Q: How does a small protein grip a surface where oily methionines and phenylalanines lie among charged and polar groups? It has to cover the first kind without leaving the second stripped of water and unpaired. The target here is a Glyoxalase/Bleomycin resistance-like N-terminal domain-containing protein from Paenibacillaceae, and the design is a 68-residue minibinder.

Target sequence: MTYSPKMTFINIPVQDLERSKKFFLALDMEFKEEMTNDEAACLVVNDNTFIMLLTHPFYSKFIRKDIANSSTSELILALSADSREHVNEIVGKALEAGASEPIEGQDMGFMFTRSFEDLDGHLFEVMFYDPSAAAEAFSQEQEK

Starting binder: SIMKKVFDFFTKASMESREGARAILILLPFLLEMEDPNKLTEEELEFLYALAKEYGISIEEFEKEVLN

The predicted pose of the binder on its target:
């Protein structure tokens, strides 16, 4: 039997919870308000995946090491989008809301990615994978 | 909603001790599985009592803040 978790919770620390809530609301994302208060906010990624934004005091209750800061990297959160236009829309909204784009995006035909760092320096990669373009590209490579 | 009252209560208890904080890790999937965000079934209530007892969280305060 394969281990296939029913739910995924990704906990990340934020300096200012209300500021972070406003940021992700500006990306047209939603919070589960019944699991949101002054110490934690439940950002909905999809029906089974949630990002818990935690204050530093609350986050510290769960770990024995120092919380990573904006000068260190801890993880990349890769999120899919429906089209190149959708990737640009999401990243554009993030930049307008105060994010930065320190890493250049890539367009490989079959995949288009851009990234942003949120207000706490967490790296988000927004990507569109085009399976029809990928199939066409690989067919041309194998035959020619 | 009752779901929010439960979350708020256990978050507050979790801030008071590291042992109490462990309860919140178990609470997250329970909240997502609640049948009605405004009502606790008998089984759901018994689970929350057991969770509070296991992690040294006051059942009296739970009843006062969530059920009243």

A: The site spans strands, a helix and neighbouring loops of the target, and the binder meets it with two helices. All structures and binding effects here are computed, not measured. Each variant is compared with the parent, meaning the best design up to that point.

Q: I'm deciding whether to order the F7->I variant. Does it bind better or worse than the parent?

A: Worse; predicted binding drops. Binder F7, in helix 1, rests against target M35, T36, N37 and A40. Isoleucine is also hydrophobic, but shorter and branched near the backbone, so it may fill that space poorly. The variant has no reliable modelled placement, so its contacts are unknown.

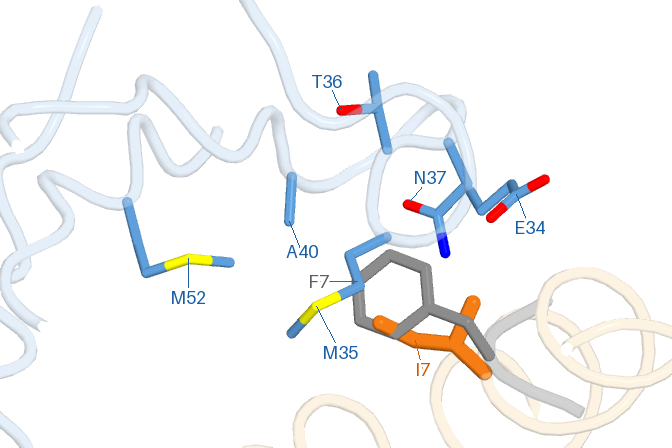
F7->I beside target E34, M35, T36, N37, A40 and M52, with the old side chain gray, the new one orange and target residues blue. The close-ups each come from a single predicted structure, whose polar contacts are dashed; a bond that most other predictions lack is treated as absent in the text.

Q: Would L28->A outcompete the parent for the target?

A: Plausibly not; they are predicted to be evenly matched. Binder L28, in helix 2, touches target F9, M35 and M52. Alanine reaches only F9, and binder P29 loses touch with target M7. That packing seems dispensable here, but with no gain, L28 stays.

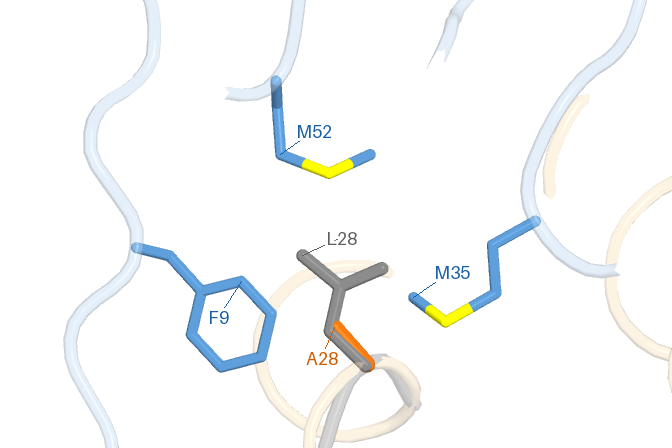
L28->A beside target F9, M35 and M52.

Q: Any binding penalty from T11->Q?

A: None predicted, and no bonus either. Binder T11, in helix 1, hydrogen-bonds to target N37 and lies against N37, E39 and F58. Glutamine's amide preserves all of this, which may explain the tie, although binder S14 parts from target F58 and binder M15 from target E39.

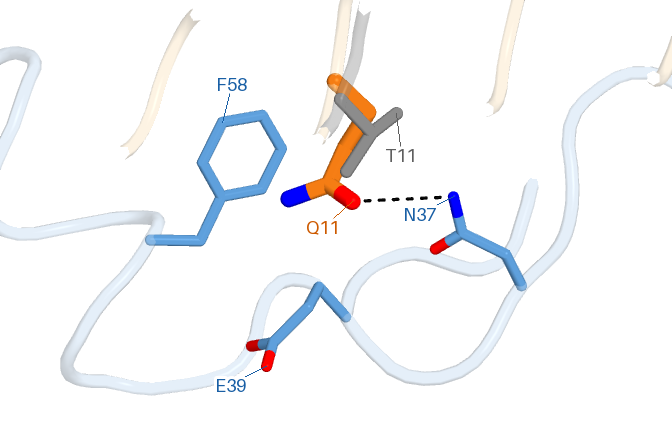
T11->Q beside target N37, E39 and F58.

Q: If I order F7->R, should I expect better or worse binding?

A: Far worse; predicted binding falls sharply, and the complex cannot be modelled with confidence. Arginine brings a charge to where the binder's ring lies against target M35 and A40, and removing water from that charge is probably costly.

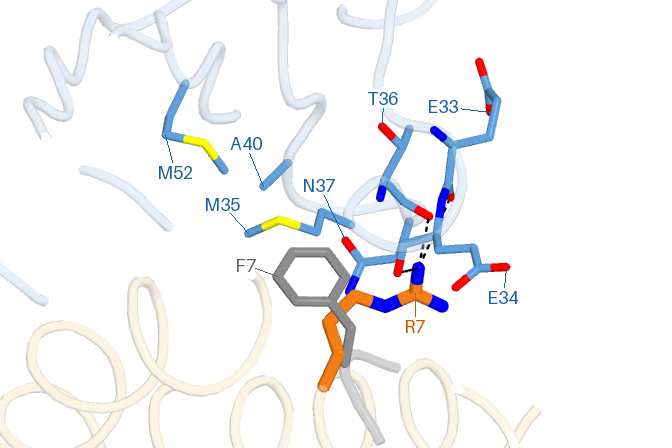
F7->R beside the target's E33 to N37 stretch, A40 and M52.

Q: Would F7->K outcompete the parent?

A: No, it is predicted to lose by a wide margin. Lysine replaces the flat ring against target M35 to N37 with a flexible, charged chain. Again there is no trustworthy geometry to inspect, but together with isoleucine and arginine, it suggests a need for broad, nonpolar bulk.

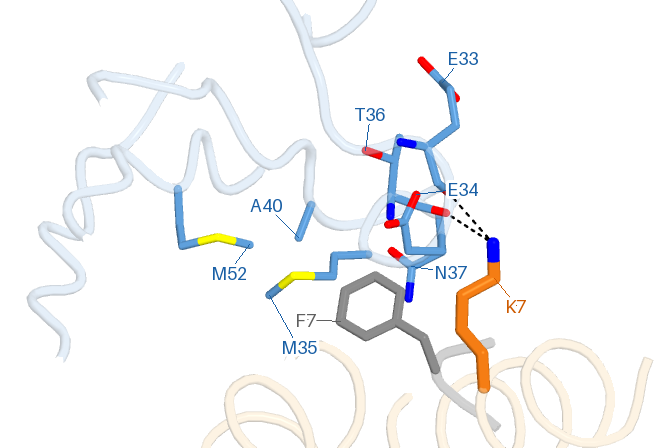
F7->K beside the target's E33 to N37 stretch, A40 and M52.

Q: Any penalty from D8->L/P29->V?

A: Yes, a predicted penalty. Binder D8, in helix 1, hydrogen-bonds to target N37, while binder P29, in helix 2, touches target M7. Leucine's side chain cannot make that bond, which is one possible cause. With the swaps combined and the variant's placement uncertain, neither can take the blame alone.

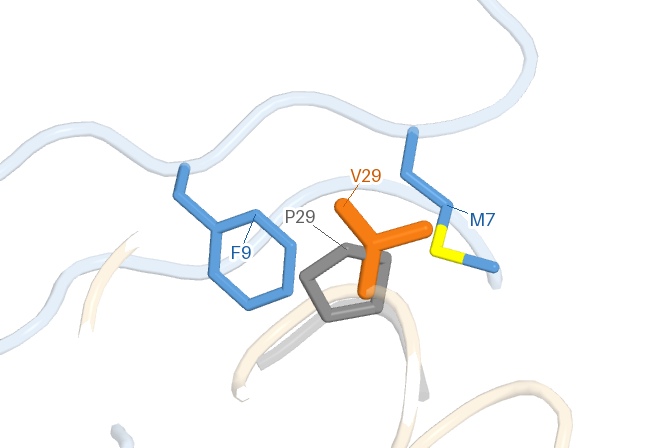
P29->V beside target M7 and F9.

Q: I'm considering ordering I24->W. Better or worse than the parent?

A: Far better; predicted binding improves greatly. Binder I24, in helix 2, touches F58 and F62 on the target's helix. Tryptophan keeps those and extends to A40, M52 and L54 on the target's strands, while binder F7 trades target A40 for M52. The large indole probably fills hydrophobic space that isoleucine leaves open. This variant becomes the parent.

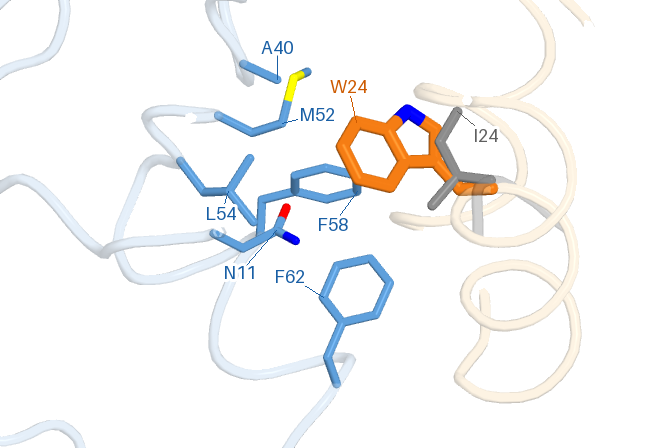
I24->W beside target N11, A40, M52, L54, F58 and F62.

Q: Would S1->H/R18->N outcompete that parent?

A: Plausibly not; they look level in the predictions. Binder position 1, in a loop, only grazes target E34 with either residue. Binder R18, in helix 2, hydrogen-bonds to the backbone of target I63 but sits near the similarly charged target R64. Asparagine gives up that bond, removes the like-charge pairing and bonds to target K61, while binder M15 loses target P57. Gains and losses may cancel, and neither swap is kept.

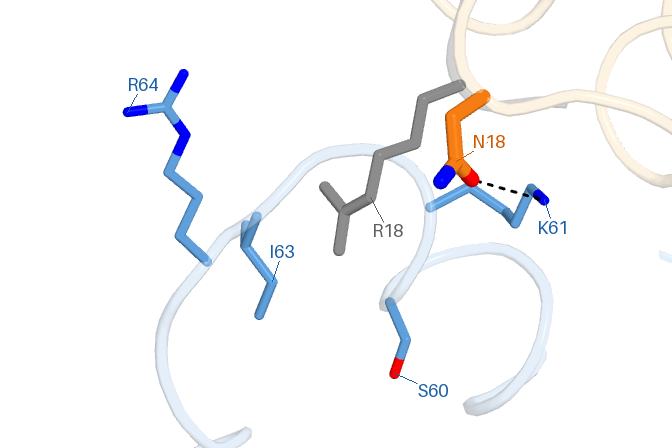
R18->N beside target S60, K61, I63 and R64.

Q: Does M3->A carry a binding penalty?

A: None is predicted, nor any bonus. Methionine and alanine both touch target E34 from the start of binder helix 1, so the longer side chain appears to add little.

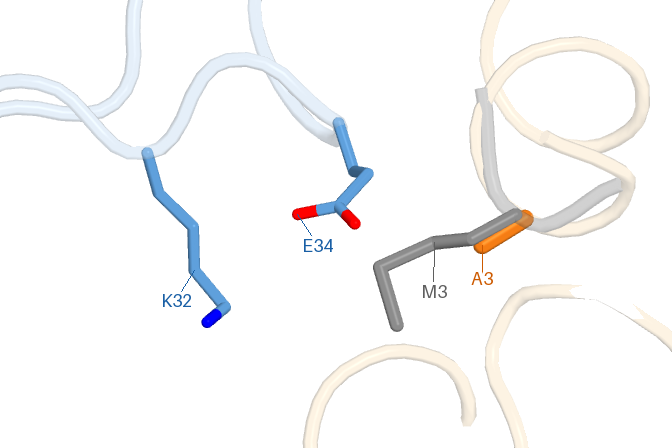
M3->A beside target K32 and E34.

Q: Suppose I order S14->G. Does it bind better or worse?

A: Better; computed binding improves. Binder S14, in helix 1, sits against target F58, whereas glycine only brushes F58 and K61. Binder F7 also regains target A40. Glycine usually destabilizes a helix, but losing the side chain may let neighbouring residues settle more snugly. G14 joins W24 in the parent.

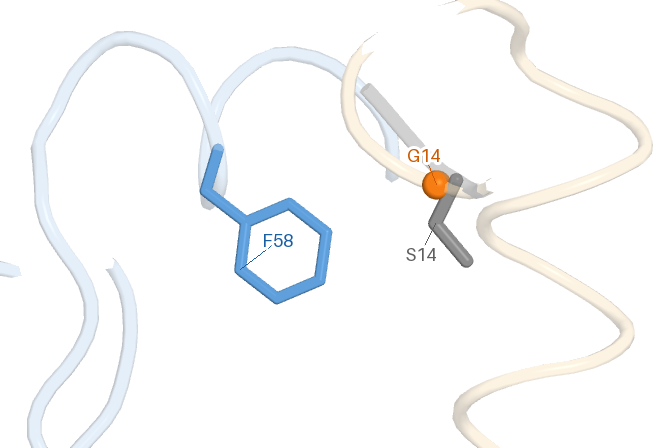
S14->G beside target F58.

Q: Would A21->L beat the parent to the target?

A: No, it is expected to lose heavily. Binder A21, in helix 2, nestles against target K61 and F62. Leucine keeps these and adds F58, but binder T11 loses target F58, binder M15 loses target P57, and binder R18 loses its bond to the target's I63 backbone. The added bulk seems to wedge the surfaces apart.

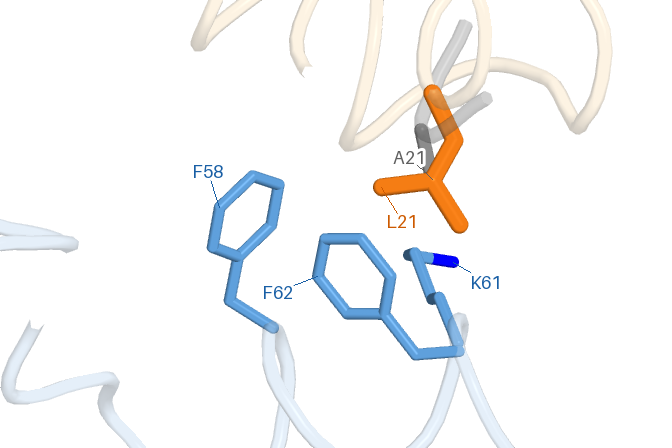
A21->L beside target F58, K61 and F62.

Q: Any binding penalty from T11->Y?

A: Yes, a large predicted one. Tyrosine still touches target E39 and F58, but the hydrogen bond and packing with N37 disappear. Binder M15, A21 and W24 also lose target E39, K61 and A40, respectively. Since flexible glutamine is tolerated in the starting design, the trouble is probably a rigid ring that misses N37 and disturbs its neighbours.

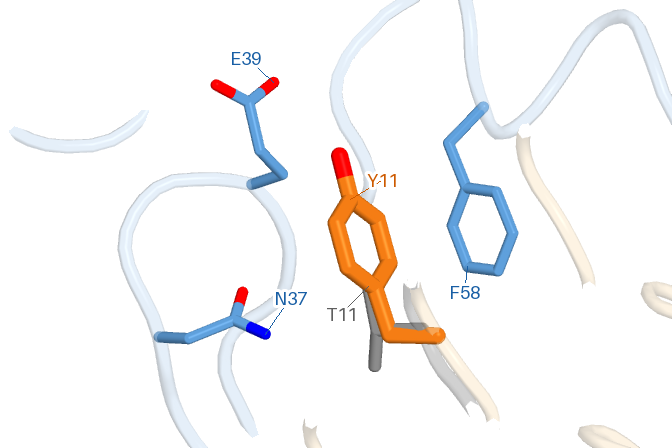
T11->Y beside target N37, E39 and F58.

Q: Would ordering A21->V get me a better or worse binder?

A: Worse; modelled binding drops. Valine touches target K61 and F62 just as alanine does, so the contacts do not explain it. Crowding would fit both this and the leucine result, and valine is also less suited to a helix.

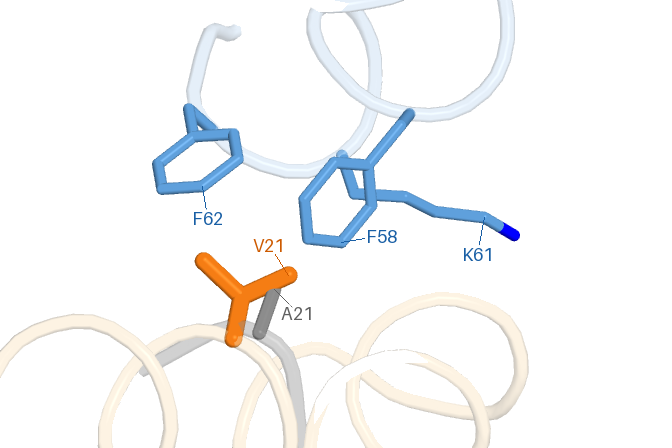
A21->V beside target F58, K61 and F62.

Q: Would K4->H outcompete the parent?

A: Plausibly not; the prediction is a tie. From binder helix 1, either residue lies against target E34 and hydrogen-bonds to the backbone of target T36. Histidine is mostly uncharged at neutral pH, so lysine's charge seems unnecessary. K4 stays.

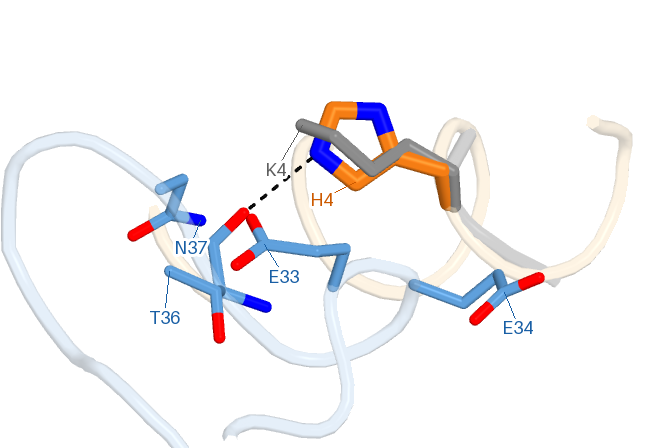
K4->H beside target E33, E34, T36 and N37.

Q: Is there a penalty for L32->A?

A: None computed, and no bonus. Binder L32, in helix 2, touches target M7, F9, K32, M35 and F50. Alanine retains M7, F9 and F50, which is apparently enough. The parent is unchanged.

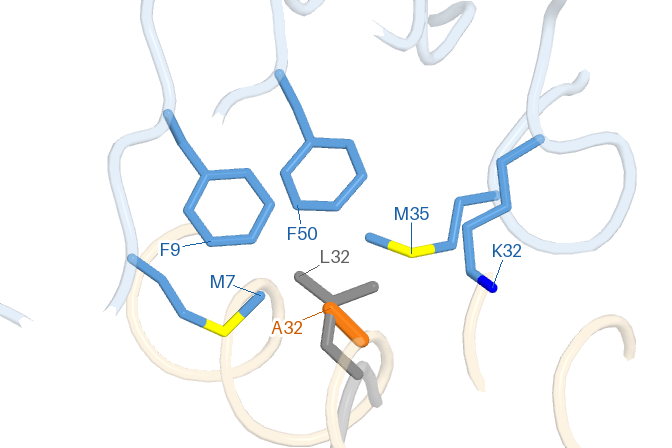
L32->A beside target M7, F9, K32, M35 and F50.

Q: I'm weighing an order of L25->Q/L32->I. Better or worse?

A: Better; predicted binding improves. In binder helix 2, L25 leans on target F62, whereas glutamine hydrogen-bonds to N11 on a target strand. Binder I32 keeps the same partners as leucine, and binder M15 loses target P57. Pairing a polar group amid hydrophobic surface is a plausible source of the gain, but neither swap is assessed alone. Both enter the parent.

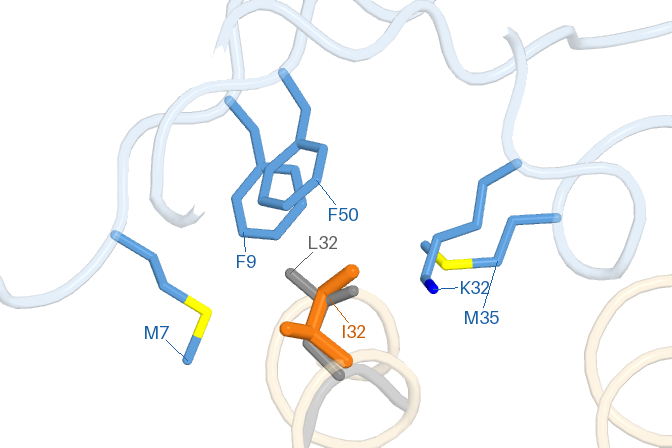
L32->I beside target M7, F9, K32, M35 and F50.

Q: Would L31->F outcompete this parent?

A: Plausibly not; their predicted binding is about equal. Either side chain touches target M35 from binder helix 2. The ring finds no new partner, and binder L28 loses its own contact with M35, so the extra size seems to buy nothing. L31 stays.

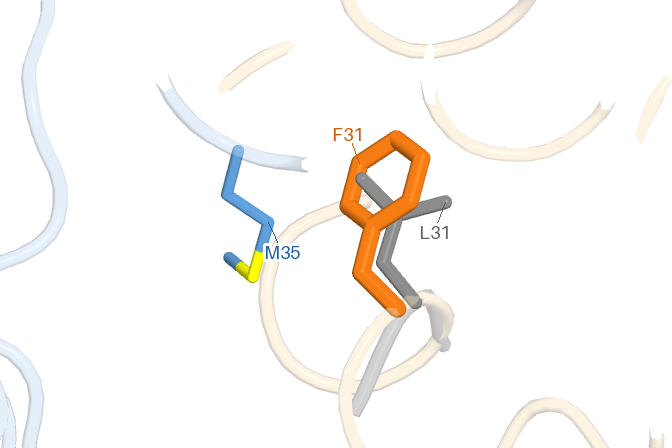
L31->F beside target M35.

Q: Which design ranks best overall?

A: The one carrying S14->G/I24->W/L25->Q/L32->I. It is predicted to bind far better than the start, with a confidently modelled interface.

Its sequence: SIMKKVFDFFTKAGMESREGARAWQILLPFLIEMEDPNKLTEEELEFLYALAKEYGISIEEFEKEVLN

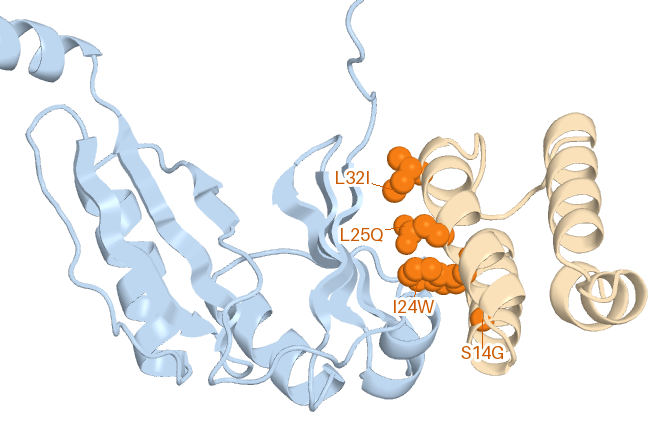
The whole final complex, with the target pale blue, the binder pale orange and side chains that differ from the start as orange spheres.

Q: So what does this target want from a binder?

A: The predictions favor aromatic anchors at binder positions 7 and 24: phenylalanine against the target's M35 to N37 loop, and tryptophan spanning its strands and the helix bearing F58 and F62. Facing that helix, they favor small binder residues, glycine at 14 and alanine at 21. Position 11 suits threonine or glutamine, which can hydrogen-bond to target N37. Binder Q25, bonded to target N11, is favored in combination with I32.

Binder positions 3, 28 and 32 each tolerate alanine, and 4 and 31 tolerate histidine and phenylalanine, respectively, so touching the target does not make a side chain essential. The predictions argue against isoleucine and especially a positive charge at 7, tyrosine at 11, extra bulk at 21, and the combined D8->L/P29->V swaps.